# Mutating a nanobody against an HTH HARE-type domain-containing protein

Target, an HTH HARE-type domain-containing protein (possibly one domain of it): MTDIDNYLEIKRELLQAQLKIVYRHQRKTVPHGQKVKRTSNLTIVEDILQNSGQPLHISKIIQIAQKDYGVNLDRDSIVSALIKKINAGKTFIRVAPNTFALKINTEAVDEGGAL

Starting nanobody (VHH): QVQLQESGGGLVQAGGSLTLSCAVSGLTSSPLAMGWFRQAPGKEREFVAAITRSGYLIYYTDSVKGRFTISRDNAKNTVFLQMNSLKPEDTAVYYCAAGLSFNPGYVPEPSSYDYWGQGTQVTVSS

This is the structural model for those sequences.
């Protein structure tokens, strides 16, 4: 790898980081009337579970979100949101303590257990 | 080494349809993100569509919503763009892009994608 190639790679990484910060602030200040699609944290969890094709422990879900999606999920908040959906019979199921799957990806499980 | 090869471009009359495909080689696993960008002469490269490995997260630029459909076949490491109701304004070089990560906040940004194809020309005549 040439010195120029090294410089350009480092520059790219720095610009990407700066751009992510700018976009984060722009989302907080998006003008009224714009129809900006927002990807919720639960939608990210859905994508993670679809890619896995199997149940995952919440710790693994959080790890994947950070590593592959650049999103820091708060454990208590995301577990609370998952349980809310599960109690409504929607989208997710709990197959073991702190272990979640999509309803489509799993076989029959107990409903409504307390964590 | 990773290579992205677009195909399916060509000349089509307005109102017509075209399917682009892009095969990825040189990766040990399917990219987490795949997408399409386009660049008309004298213009900046613009985002068209993107899809995650699961296919659950799909994004389109507003001008193509309802007309274009992105899909992927992970077994073949191939992404597709079905383009219907084509307009002369869709004329551009279409580039395939792949990302090893996928940040939902930066989907339209070219810098979010790690690998690029050489492009395929789409020309829509009136």
């Amino acid at each position: 790898m040439t010195d120029i190639d090294n410089y350009l790679e480092i520059k790219r990484e720095l610009l990407q980081a700066q751009l992510k910060i700018v976009y984060r602030h722009q989302r907080k200040t998006v003008p009224h009337g714009q129809k900006v699609k927002r990807t919720s944290n639960l939608t990210i969890v859905e994508d993670i579970l679809q890619n896995s094709g199997q149940p995952l422990h919440i710790s693994k879900i959080i790890q994947i979100a950070q590593k592959d999606y650049g999103v820091n999920l708060d454990r208590d908040s995301i577990v609370s949101a998952l349980i809310k959906k599960i109690n409504a019979g929607k989208t997710f199921i709990r197959v073991a303590p702190n272990t979640f799957a999509l309803k489509i990806n799993t076989e029959a499980v107990d409903e409504g257990g307390a964590l | 080494q990773v290579q992205l090869q677009e195909s399916g471009g060509g000349l089509v009359q307005a109102g017509g349809s075209l399917t682009l495909s892009c095969a990825v080689s040189g990766l040990t696993s399917s990219p987490l993100a795949m997408g399409w960008f386009r660049q008309a002469p004298g213009k900046e490269r613009e985002f068209v569509a993107a899809i995650t490995r699961s296919g659950y997260l799909i994004y389109y630029t507003d001008s193509v919503k309802g007309r274009f459909t992105i899909s992927r076949d992970n077994a073949k490491n191939t992404v597709f763009l079905q383009m219907n109701s084509l307009k002369p304004e869709d004329t551009a070089v279409y580039y395939c892009a792949a990302g090893l990560s996928f940040n939902p906040g930066y989907v339209p940004e070219p810098s979010s994608y790690d690998y690029w194809g050489q492009g395929t020309q789409v020309t829509v005549s009136s």

Numbering is sequential along each chain, not by an antibody scheme. The site includes an acidic and polar helical face (T43, E46, D47, Q50, N51), a helix end (D68, Y69), a loop around V36 and T39, and helical K20 and Y23. Initially, the binder's CDR2 covers the helical face, CDR1 and CDR3 share the helix end, and CDR3 also reaches K20 and Y23.

All structures and binding effects are computed, not measured, and may be mistaken.

## Design 1: S54→T, Y56→L

In CDR2, S54 hydrogen-bonds to target D47 and touches Q50 and N51, while Y56 lies against target T43, E46 and D47, hydrogen-bonding to E46. The double mutant ranks higher than the start and becomes the current lead.

The pose shifts. T54 keeps serine's contacts and adds packing against D47, while L56 meets E46 and Q50 without a hydrogen bond. A closer fit may explain the gain, but neither mutation is isolated.

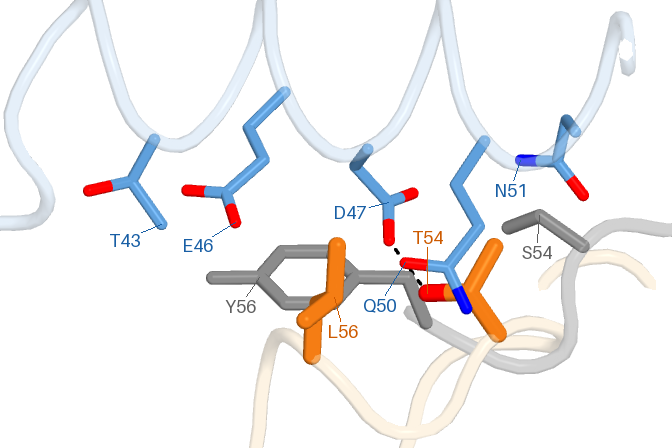
S54→T and Y56→L near target E46, D47 and Q50, with old side chains gray, new ones orange and target residues blue. Dashes in these pictures mark polar contacts in a single prediction; the text goes by what most predictions agree on, which may be fewer bonds.

## Design 2: Y59→N

Y59 in CDR2 touches target V36 and hydrogen-bonds to T39. With asparagine, the design ranks about level, and the lead stays. N59 makes no lasting target contact, suggesting that tyrosine's interactions are dispensable.

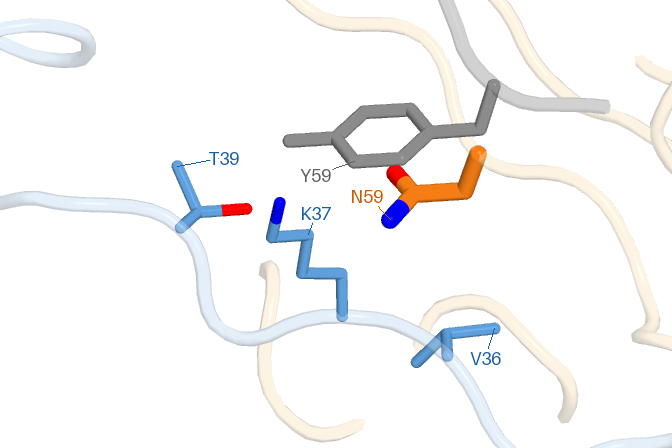
Y59→N beside target V36, K37 and T39.

## Design 3: P108→L

CDR3 residue P108 rests against target Q34 and V36. Leucine ranks higher and is carried forward.

L108 also reaches target K35, and binder V107 now meets V36, although CDR3 gives up contacts with target H32, Y69 and V71. The longer nonpolar side chain probably covers the loop better.

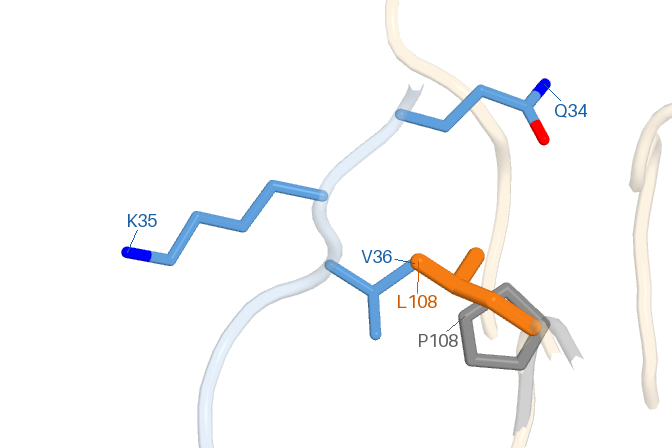
P108→L near target Q34, K35 and V36, with the old binder laid onto the new pose.

## Design 4: L32→I, T54→S, L108→T

L32 in CDR1 touches target D68 and Y69, T54 sits against target D47, Q50 and N51, and L108 covers target Q34 to V36. The combination ranks far lower than the current lead and is dropped.

I32 loses Y69, T108 loses K35, and S54 retains its hydrogen bond to D47 without the packing. Binder framework residue E46 also loses a hydrogen bond to target Q34. Any of these losses could contribute.

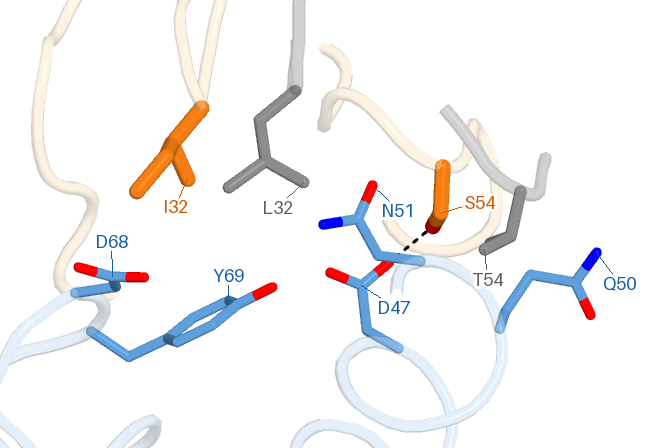
T54→S and L32→I with target D47, Q50, N51, D68 and Y69.

## Design 5: S101→K, G105→R, Y106→Q

Within CDR3, S101 touches target D68, whereas G105 and Y106 have no stable target partner in the current lead. This design ranks higher, and all three mutations are kept.

R105 hydrogen-bonds to target N41 and the T39 backbone, K101 stays against D68, and Q106 remains unengaged. Binder framework residue R45 gains a hydrogen bond to target Y23. The new bonds and a positive charge near acidic D68 plausibly help, though their shares are unknown.

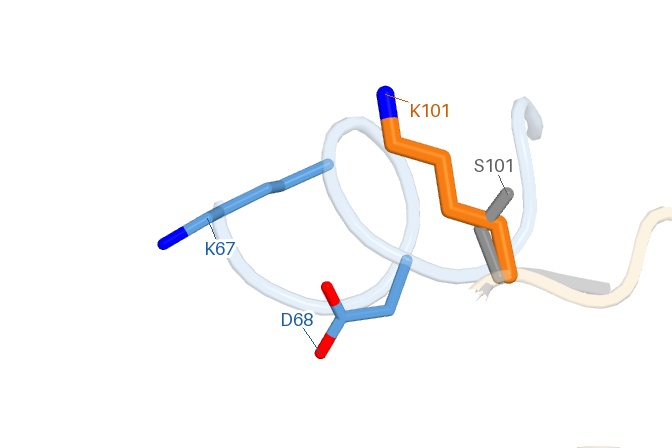
S101→K near target K67 and D68, with the old binder laid onto the new pose.

## Design 6: L56→Q

Binder L56 lies against target E46 and D47. Glutamine ranks lower, so leucine stays.

Q56 only grazes E46, D47 and Q50, and binder R45 and P110 lose target Y23. Position 56 seems to benefit more from packing against the carbon portions of these side chains than from offering them a polar group.

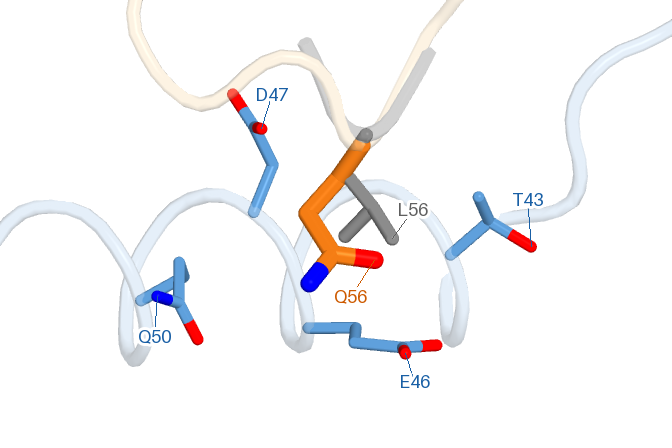
L56→Q beside target T43, E46, D47 and Q50.

## Design 7: L108→M, P110→T, S111→A

In CDR3, L108 contacts target Q34 and V36, P110 rests on target Y23, and S111 just brushes that ring. Together the mutations rank lower and are discarded.

The pose shifts, leaving none of the new residues in steady contact, and framework hydrogen bonds to target Y23 and Q34 disappear. A looser hold on the loop is a possible cause, but no single mutation can be blamed.

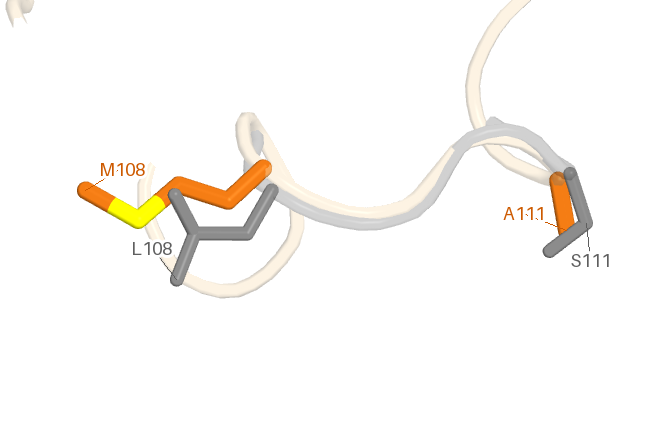
L108→M and S111→A, with the old binder laid onto the new pose and no target residue close enough to draw.

## Design 8: T54→Q

Binder T54 hydrogen-bonds to target D47 and touches Q50 and N51. The mutant ranks far lower, leaving the lead unchanged.

Q54 still touches Q50 and N51 but bonds to N51 instead of D47. A short hydroxyl side chain probably meets the D47 carboxylate with a geometry that the longer amide cannot match.

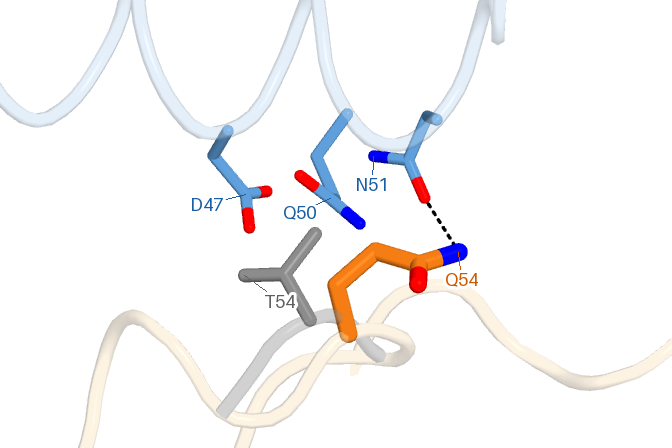
T54→Q with target D47, Q50 and N51.

## Design 9: F102→R

F102 in CDR3 forms a backbone-to-backbone hydrogen bond with target D68. Arginine ranks far lower and is not kept.

The variant cannot be placed reliably on the target. A backbone bond alone does not explain this side-chain preference; the phenyl ring may support the shape of CDR3.

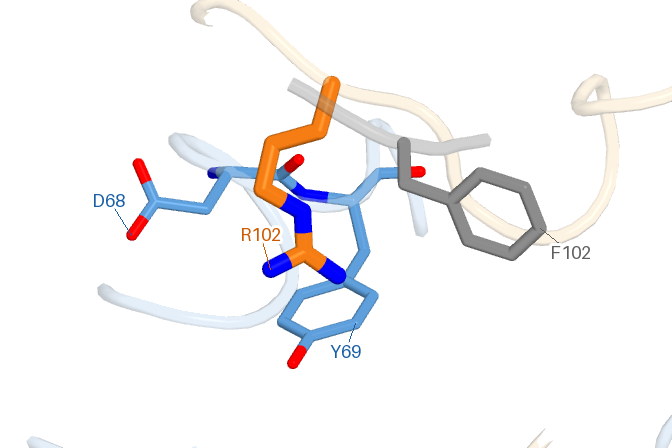
F102→R near target D68 and Y69, with the variant laid onto the earlier pose.

## Design 10: T54→S, P110→D

Binder T54 bonds to target D47, and binder P110 leans on target Y23. The pair ranks lower than the current lead, which stands.

S54 preserves the D47 bond and adds a backbone hydrogen bond to target N51, but D110 has no steady partner. Binder R45, R53 and T61 lose hydrogen bonds to target Y23, N51 and Q34, respectively. These scattered losses may explain the decline, and either mutation could cause them.

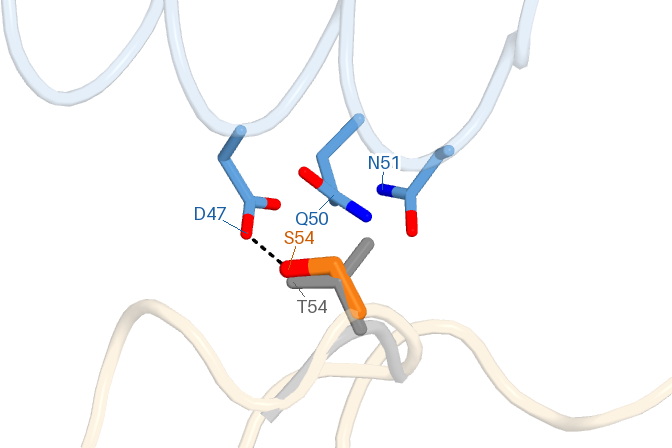
T54→S beside target D47, Q50 and N51.

## Design 11: L32→Y, L56→M, V107→I

Binder L32 contacts target D68 and Y69, L56 contacts target E46 and D47, and V107 contacts target V36. The result ranks far lower and is set aside.

Y32 loses D68, M56 adds target Q50, and I107 keeps V36. Binder R53 loses its bond to N51, and binder Y59 leaves V36. A poorly fitting ring at position 32 is one possible cause among several.

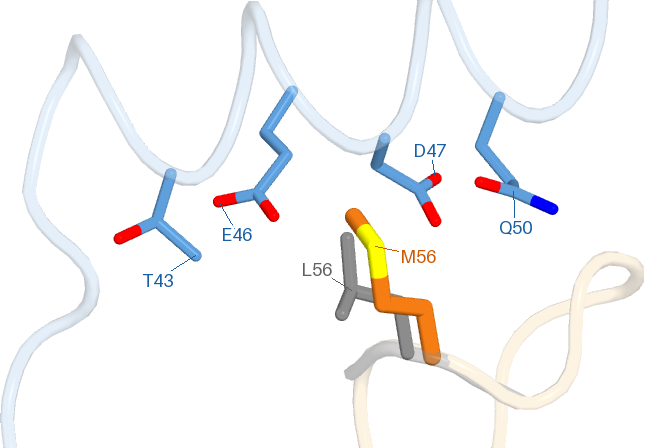
L56→M near target T43, E46, D47 and Q50.

## Design 12: P110→N

Binder P110 sits against target Y23. Asparagine leaves the ranking essentially unchanged, and the lead retains proline.

N110 loses Y23 and only skims target Q26. The proline contact therefore appears to matter little, although other replacements need not be equally harmless.

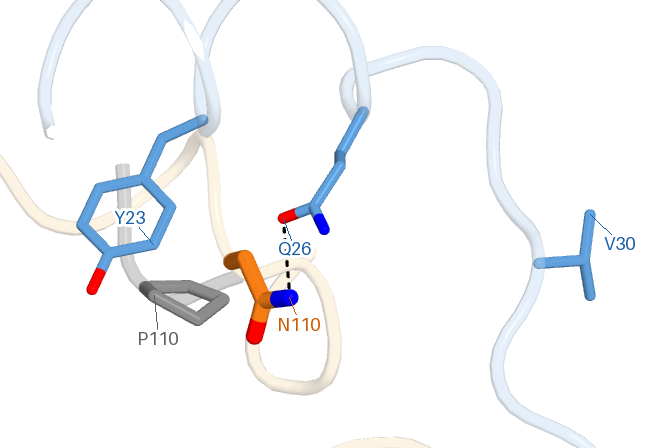
P110→N with target Y23, Q26 and V30.

## Design 13: K101→Y

Binder K101 lies alongside target D68. With tyrosine the design ranks far lower, so lysine remains.

No dependable pose emerges. Because serine was accommodated here earlier, lost charge is unlikely to be the whole explanation; the rigid ring may simply not fit.

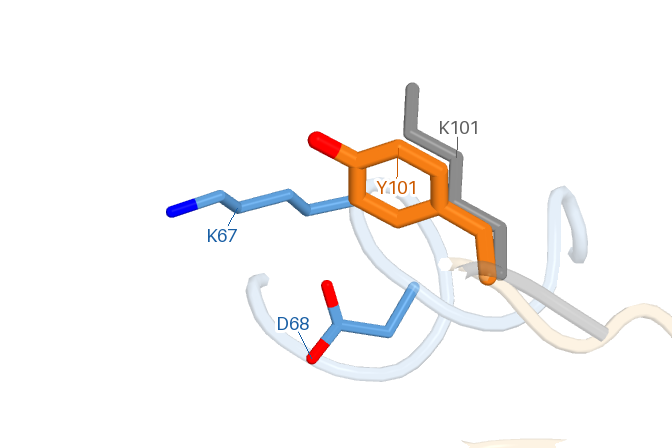
K101→Y near target K67 and D68, with the variant laid onto the earlier pose.

## Design 14: L32→F, Y59→Q, V107→I

Binder L32 meets target D68 and Y69. Binder Y59 and V107 both touch target V36, and Y59 also bonds to T39. This combination ranks far lower and is dropped.

F32 keeps leucine's partners, while I107 scarcely reaches V36. Q59 retains tyrosine's contacts and adds target K37, hydrogen-bonding to its backbone. The contacts do not explain so large a fall.

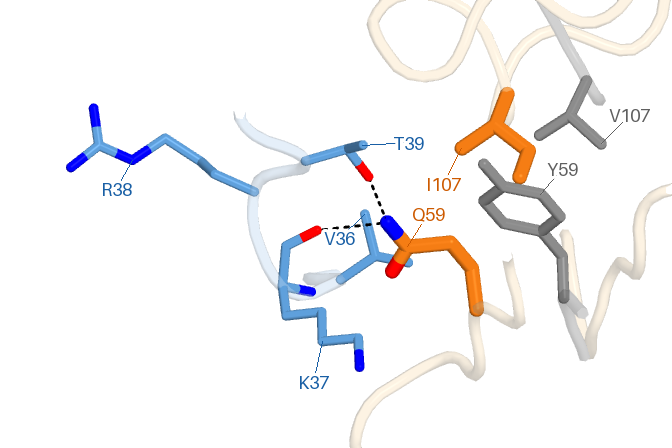
Y59→Q and V107→I beside target V36, K37, R38 and T39.

## Design 15: Y59→W

Binder Y59 rests on target V36 and hydrogen-bonds to T39. Tryptophan ranks higher, making this design the current lead.

W59 keeps V36 but lacks the T39 bond. Binder R105 gains contact with target R38, while framework residue F47 leaves V36. Since asparagine ranks level with tyrosine, the bond seems expendable, and the broader indole ring may cover V36 better than either.

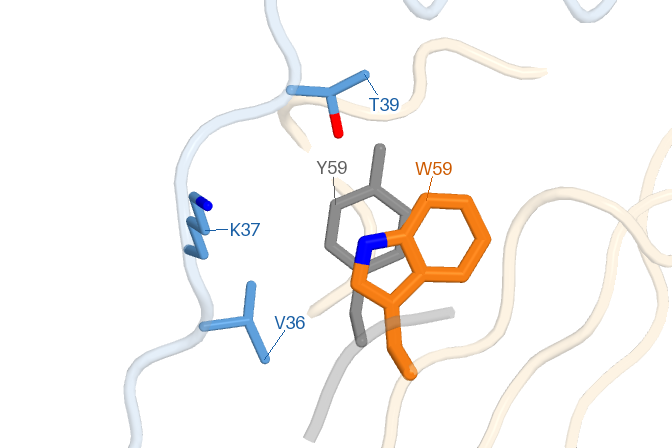
Y59→W with target V36, K37 and T39.

## Design 16: L32→F

Binder L32 nestles against target D68 and Y69. Phenylalanine alone ranks far lower, and leucine is retained.

F32 touches the same residues. Binder R53 loses packing against target N51, while binder F47 regains V36 and W59 bonds to T39. These changes offer no clear explanation, but the ring may be too bulky, which could also account for design 14.

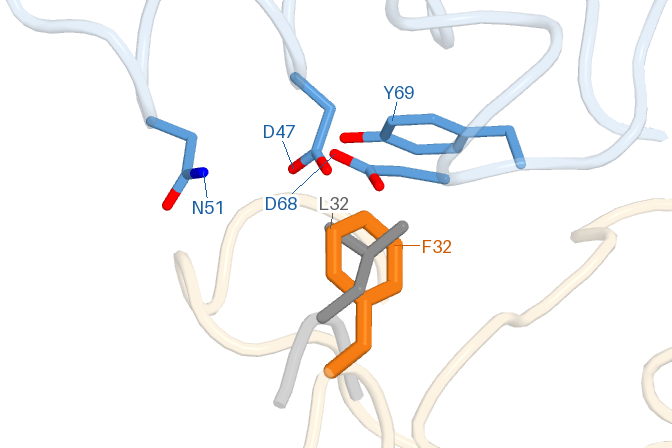
L32→F near target D47, N51, D68 and Y69.

## Design 17: L57→N

L57 in CDR2 lies across target T43 and D47. The asparagine variant ranks far lower and is discarded.

Its position on the target is uncertain. Leucine probably supplies nonpolar packing that a polar amide, which is costly to bury, cannot replace.

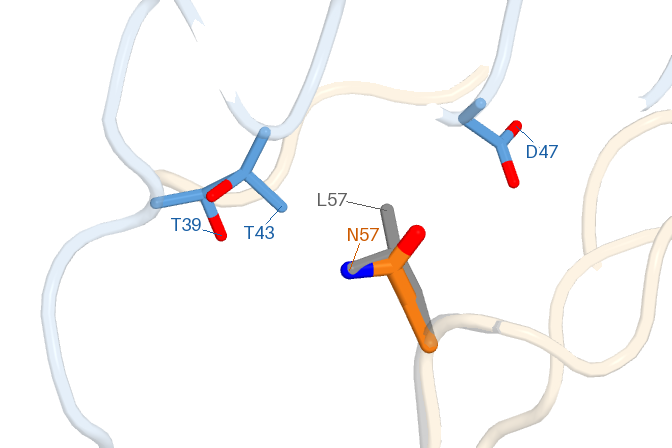
L57→N near target T39, T43 and D47, with the variant laid onto the earlier pose.

## What the predictions favor

Design 15 is the best overall: QVQLQESGGGLVQAGGSLTLSCAVSGLTSSPLAMGWFRQAPGKEREFVAAITRTGLLIWYTDSVKGRFTISRDNAKNTVFLQMNSLKPEDTAVYYCAAGLKFNPRQVLEPSSYDYWGQGTQVTVSS

It carries S54→T, Y56→L, Y59→W, S101→K, G105→R, Y106→Q and P108→L. It ranks far higher than the start, and its interface is predicted with confidence.

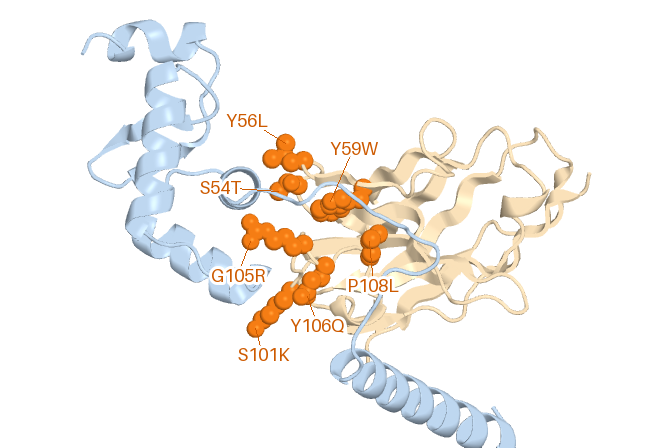
The final complex, with the target pale blue, the binder pale orange and side chains that differ from the start as orange spheres.

Around target D47, the predictions favor a short hydroxyl side chain at binder position 54, with leucines at 56 and 57. At target D68 and Y69, they favor binder L32 and F102, with lysine accommodated at 101. Along the target loop, they favor nonpolar coverage of V36 by W59 and L108. Binder R105 hydrogen-bonds to target T39 and N41, although its individual benefit is untested. Framework hydrogen bonds to target Q34 and a salt bridge from binder D114 to target K20 add support.

The predictions argue against aromatic rings at binder positions 32 and 101, arginine at 102, glutamine at 54 or 56, and asparagine at 57. Despite its polar surface, this target appears to prefer well-fitted nonpolar side chains around precisely placed hydrogen bonds.